# Side-chain replacements in a minibinder for a DUF3885 protein

The target was a DUF3885 domain-containing protein from Chloroflexota, possibly a single domain of a longer chain. Its site was a largely helical surface that mixed hydrophobic side chains with polar and charged ones.

Target sequence: MGIFSAIFGRTKLAKPDREKFFSIIGAAFELQGRNDLRLLGKAGIVMNPAESRYFDNLNSELRSLLDISGRSTGTRFEISDDDYGTRWVLLDDSDFEDLVSTIHMIAETVHDRGYGDRLLASVFGIEFNRSDVYIIYNYKSGKFYPFAGAANRERDNALELRLGEALKEMKVPVERQLENWYALWGIPF

Starting binder, 64 residues in three helices: DIFIRLLIFHIEQALESTDDPQTLRELNDLLRRAEKAGPEDYVELSKEFMKILKRAIRAWVARN

The two are predicted to dock like this:
């Protein structure tokens, strides 16, 4: 049973942590309303591509979905592979609900085609404390964590801790173990 | 057509997930129109589905 069950209220999900993917919307709007963060209109989903025609067909299907869905909402997209061989679907839209909803539809499509284990993370670009940072959703854990990566592959741990506490206050399911706040280098936005 | 098959899939997932009578009526109407749609209808159908989805998400956020 997909995440639609949680938002439409019909059925409890088998993994409750994944039900909270949409919690980021309420948290982001509340924090932005308090001038604690600013949404940058950029998000993405990263996956580990399979070497098969069936996965190549999935890429073609995602392009078809996003071409028309993007025209309907004003969401721009790009699909590209990074230097690590992972595949990004990048989204640009000033409406944060469009970004989150579109990422959800991509993830559901990937899962329906049998490639759900290839989903690695979703990433949302924000400005927090005058810095551009990311909020990452880990598909394996169903948890969010902040990532403030800087040049030379260094992290601003103080900024990450502050953002993490703000998200926890907004009842976002934040990863509790700091060793699981995995770096995600090479985010292409 | 690839897009319309994916849209129908997402409408059907939503139909399985809700028991709200108004949402069911809207999704069933959208499904019937999607099943008969040509390419000139796709953008409008996508707009309608996204509106329903975003409304449901807002309601979920308000409850949680």

At the start, the binder's first and third helices supplied most contacts, meeting target L65, I68 and M105, an acidic patch at D95, E97 and D98, and the target's N-terminal segment. All complexes were modeled and all binding outcomes predicted from them, not measured.

Each candidate was built on the baseline, the best design so far, and compared with it.

Candidate 1. The replacement S17A changed a first-helix serine that lay against target F4 and S5 and made hydrogen bonds with S5 and, backbone to backbone, R10. The predicted effect was strongly negative. No reliable complex emerged. Alanine has no hydroxyl, so it may have weakened a polar network that supported the starting arrangement.

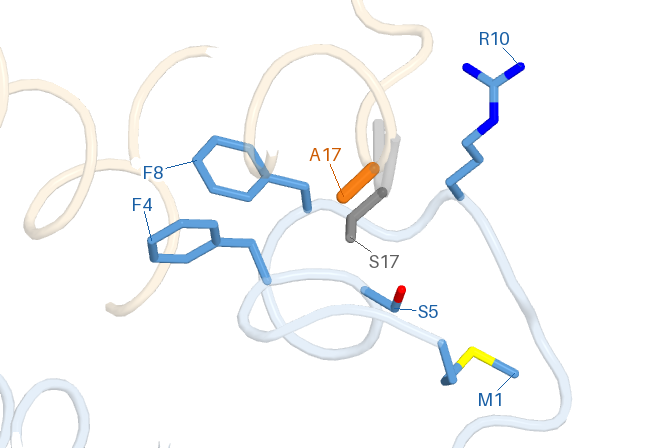
Binder S17A near target F4, S5 and R10, with the old side chain gray, the new one orange and target residues blue. Dashes in these pictures mark polar contacts in a single prediction; the discussion ignores those that don't recur across predictions.

Candidate 2. H10W came together with I52F. In the first helix, H10 had touched target M105 and hydrogen-bonded to T109, while I52 in the third rested on target F8. The pair was predicted to diminish binding, and the binder's placement was uncertain. Added bulk or a lost hydrogen bond could have been responsible, but neither replacement was tested alone.

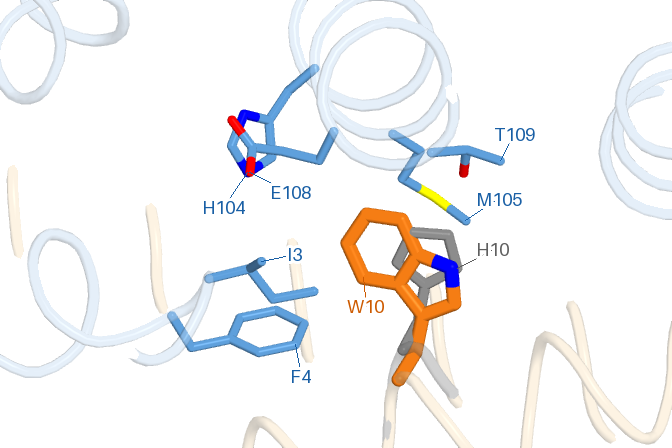
Binder H10W with target M105, E108 and T109.

Candidate 3. F3S put serine in place of a first-helix phenylalanine that sat on target L65 and I68. This was computed to be highly unfavorable. The model gave no dependable pose, but a small polar residue would probably leave those two hydrophobic side chains poorly covered.

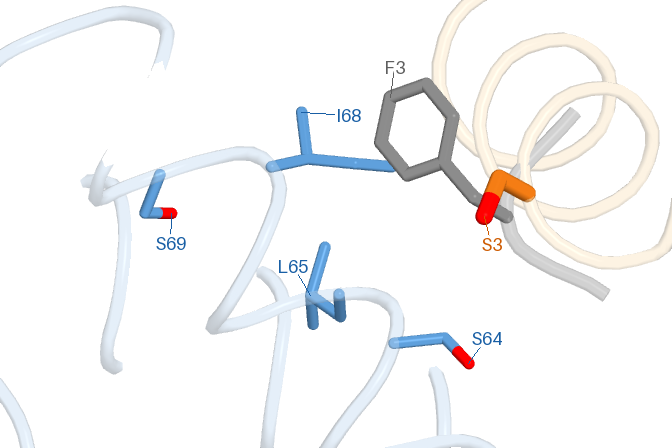
Binder F3S beside target L65 and I68.

Candidate 4. K47R exchanged a third-helix lysine, which contacted target S72, for arginine. It was predicted to boost binding greatly and became the baseline. The arginine only grazed target R71 and S72, which hardly explained the gain. Elsewhere, binder Q13 traded target F4 for E108, while binder A14 and E16 lost their contacts with target F8 and R10, respectively. The benefit may have involved a wider rearrangement that relied less on the target's N-terminal segment.

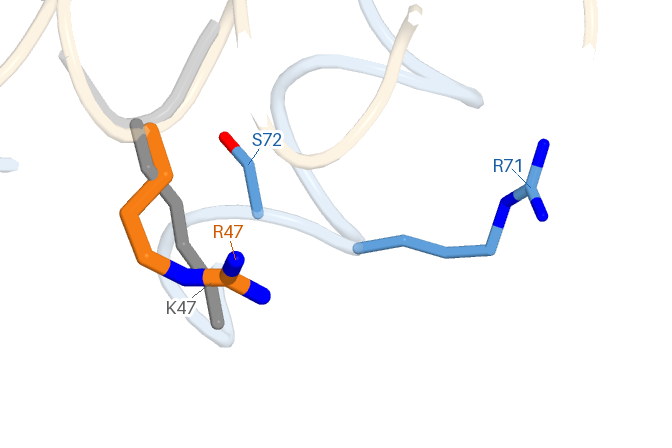
Binder K47R alongside target R71 and S72.

Candidate 5. F3L placed leucine where the binder's aromatic ring met target L65 and I68. The predicted effect was negative and large, with no trustworthy bound arrangement. Taken with the serine result, this suggested that hydrophobicity alone was insufficient and that the size or flat shape of phenylalanine mattered.

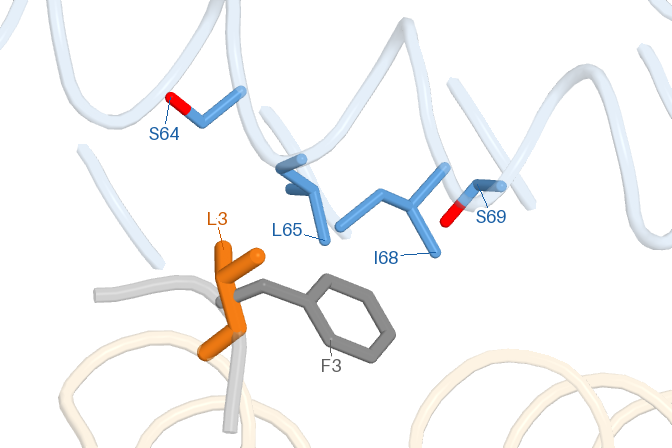
Binder F3L beside target L65 and I68.

Candidate 6. Q13R introduced a positive charge in the first helix, where glutamine now leaned on target E108. The replacement was computed to be favorable and joined K47R in the baseline. Arginine made only slight contact with E108, so general attraction to this acidic area was a more plausible explanation than close packing.

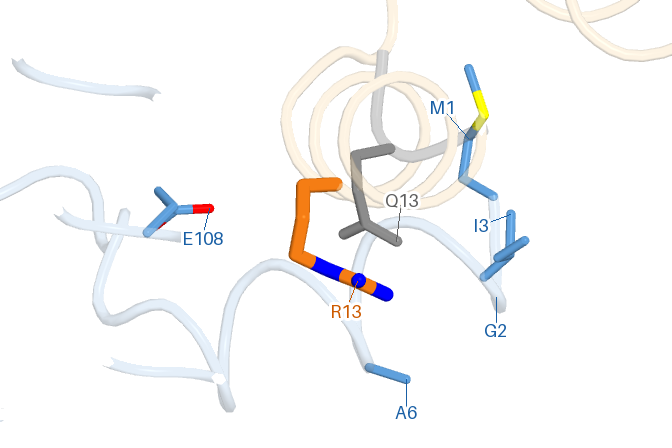
Binder Q13R with target I3, A6 and E108.

Candidate 7. W60K swapped a tryptophan near the end of the third helix, then resting against target F22, for lysine. It was predicted to diminish binding sharply. The binder could not be placed with confidence. A flexible, charged chain was probably a poor substitute for a broad ring next to phenylalanine.

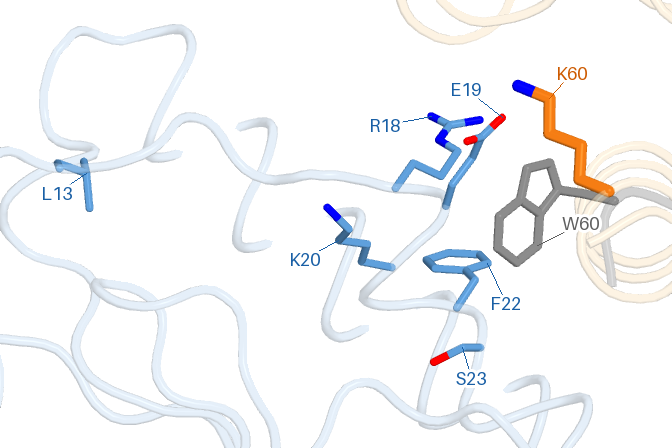
Binder W60K near target E19, K20 and F22.

Candidate 8. V61M lengthened the neighboring binder residue, a valine that also touched target F22. The predicted effect was strongly negative, and the complex remained unresolved. Both side chains are hydrophobic, so the position may have suited compact valine better than long, flexible methionine.

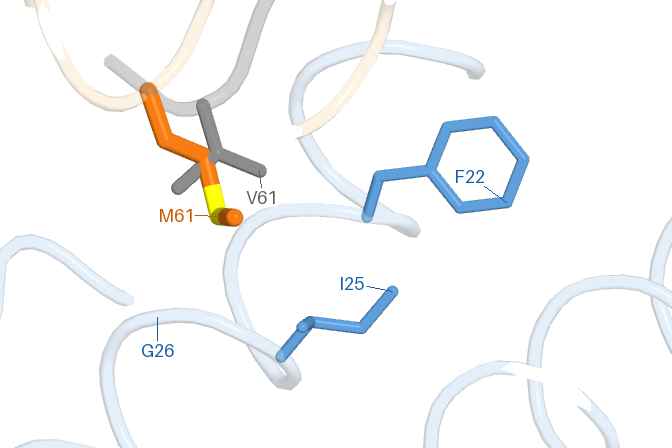
Binder V61M with target F22, I25 and G26.

Candidate 9. L24F enlarged a second-helix leucine that had no persistent contact with the target. It was computed to be unfavorable. Phenylalanine made no lasting contact either, leaving the result unexplained by the interface. The ring may have disturbed packing within the binder.

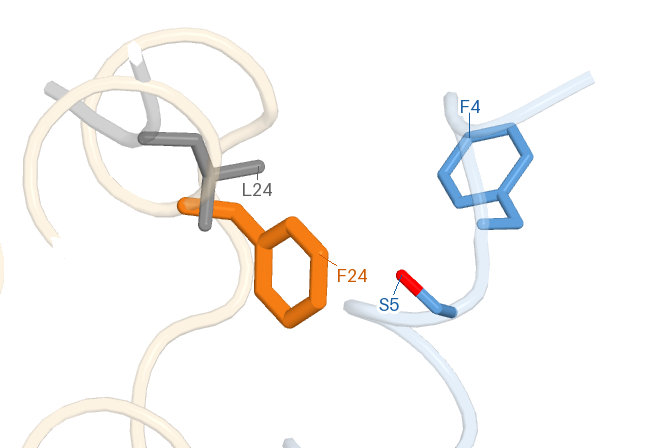
Binder L24F shown with target F4 and S5.

Candidate 10. E16D and R58K each shortened a side chain while preserving its charge. E16 in the first helix had brushed target I7, and R58 in the third had packed against target E97 and formed a salt bridge with it. Together they were predicted to diminish binding substantially. No convincing pose resulted. Keeping the charges was apparently not enough, although the two effects could not be separated.

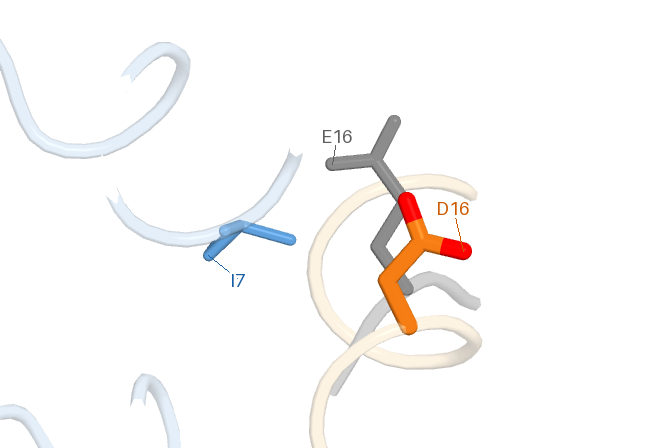
Binder E16D near target I7.

Candidate 11. R58Q, made alone, put neutral glutamine in place of the arginine paired with target E97. This was computed to be very unfavorable, and no reliable contacts could be assigned. Loss of the salt bridge was a likely cause. The preceding candidate left open whether arginine's reach and shape mattered as well as its charge.

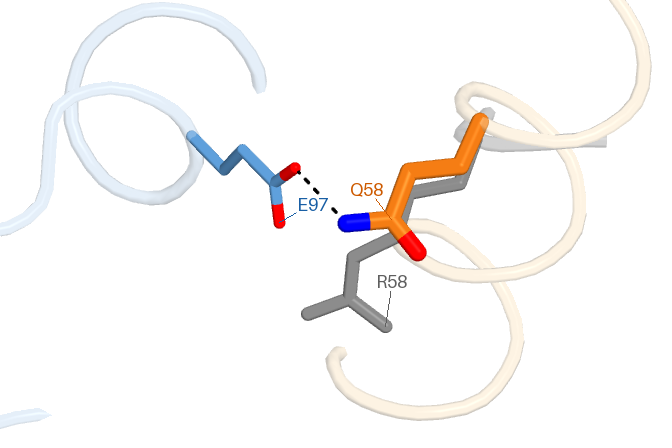
Binder R58Q beside target E97.

Candidate 12. R47L replaced the arginine adopted earlier, which lightly touched target S72, with leucine. The predicted effect was strongly negative. The model settled on no dependable arrangement. Arginine had now outranked both lysine and leucine, hinting at a role for its guanidinium group that its sparse contacts did not reveal.

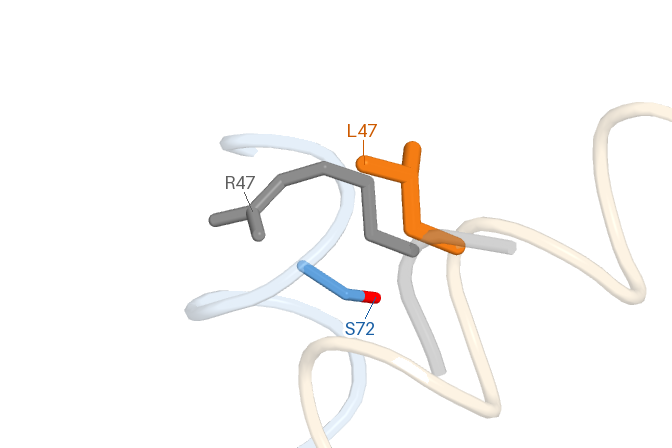
Binder R47L beside target S72.

Candidate 13. D19S removed a negative charge from a binder loop residue with no stable target contact. Predicted binding was essentially unchanged, and the baseline stayed as it was. Serine also found no consistent partner, suggesting that this side chain contributed little to the interface.

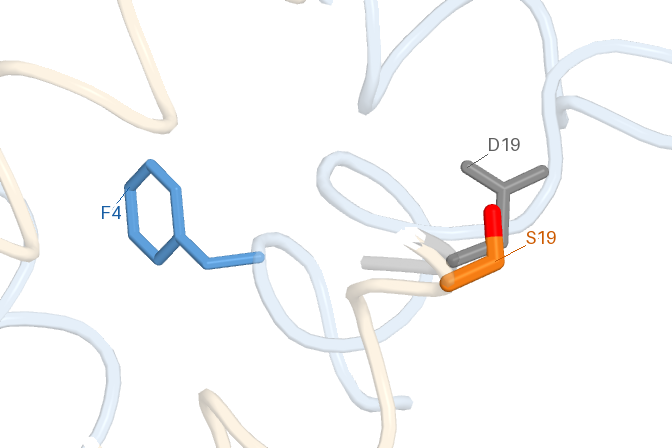
Binder D19S shown with target F4.

Candidate 14. F9E was combined with W60Y. In the first helix, F9 had lain across target E108 and D112, while binder W60 contacted target F22. The predicted effect was about neutral, and neither replacement was kept. E9 formed a salt bridge with target R113 but sat near the like charge of D112. Y60 packed against target E19 and hydrogen-bonded to it, and binder R13 gained a salt bridge with target D112. These polar interactions may have offset the repulsion and lost aromatic packing.

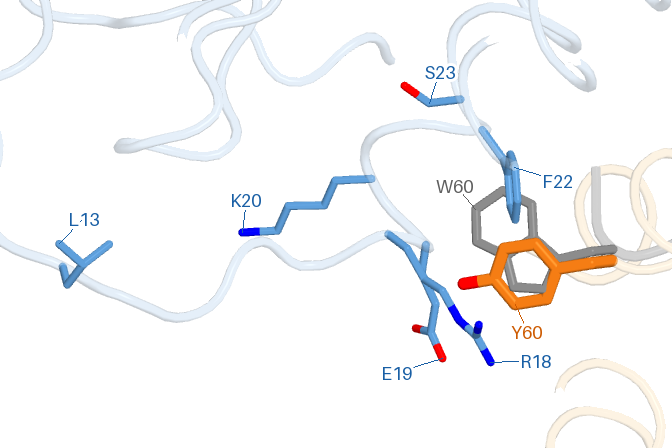
Binder W60Y near target E19, K20 and F22.

Candidate 15. I2M and S17L altered opposite ends of the first helix. I2 had contacted target E61 and S64, and S17 by now only skimmed target I7. The pair was predicted to boost binding and was carried forward. M2 kept both contacts and added target S60, L17 settled against target F22, and binder I57 picked up target S101. Broader packing probably helped, though neither replacement could be credited alone. Unlike in the first candidate, the serine no longer had hydrogen bonds with the target to lose.

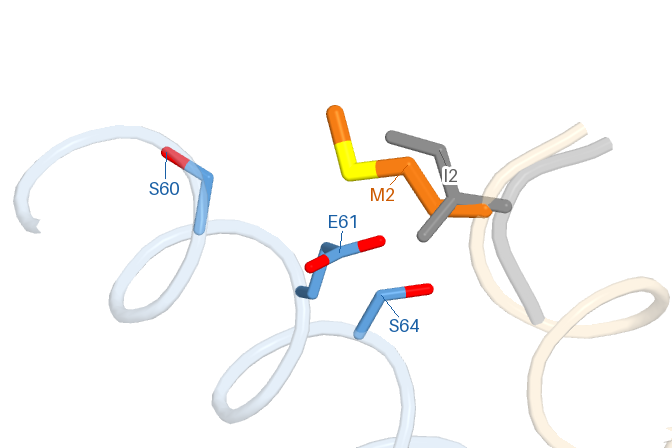
Binder I2M with target S60, E61 and S64.

The best design overall was candidate 15, carrying I2M, Q13R, S17L and K47R. Its interface was modeled with confidence, and its predicted binding was far better than that of the start.

Final sequence: DMFIRLLIFHIERALELTDDPQTLRELNDLLRRAEKAGPEDYVELSREFMKILKRAIRAWVARN

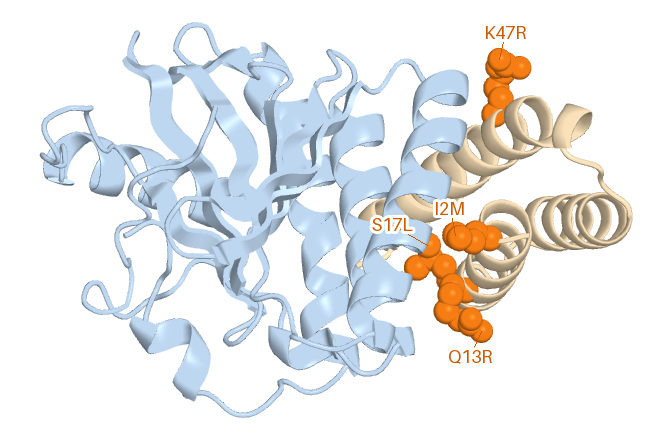
The final complex, with the target pale blue, the binder pale orange and side chains that differ from the start as orange spheres.

Along the binder's first helix, the predictions favored phenylalanine at position 3 against target L65 and I68. The best design also kept L6 on target L65 and a hydrogen-bonding H10 at target M105 and T109. Arginine was preferred at 13, near target E108, and methionine at 2 and leucine at 17 were favored as a pair.

On the third helix, the predictions favored arginine at 47 and 58, the latter paired with target E97, along with an aromatic ring at 60 and compact valine at 61. Binder L17, I57, W60 and V61 formed a hydrophobic cluster around target F22. Binder F49, M50 and L53 covered target M105, and K54 made salt bridges with target D95 and D98, although those four positions were never varied. The predictions argued against giving up the ring at 3, adding bulk at 24 or 61, placing lysine at 60, or trading the arginine at 47 or 58 for an uncharged residue.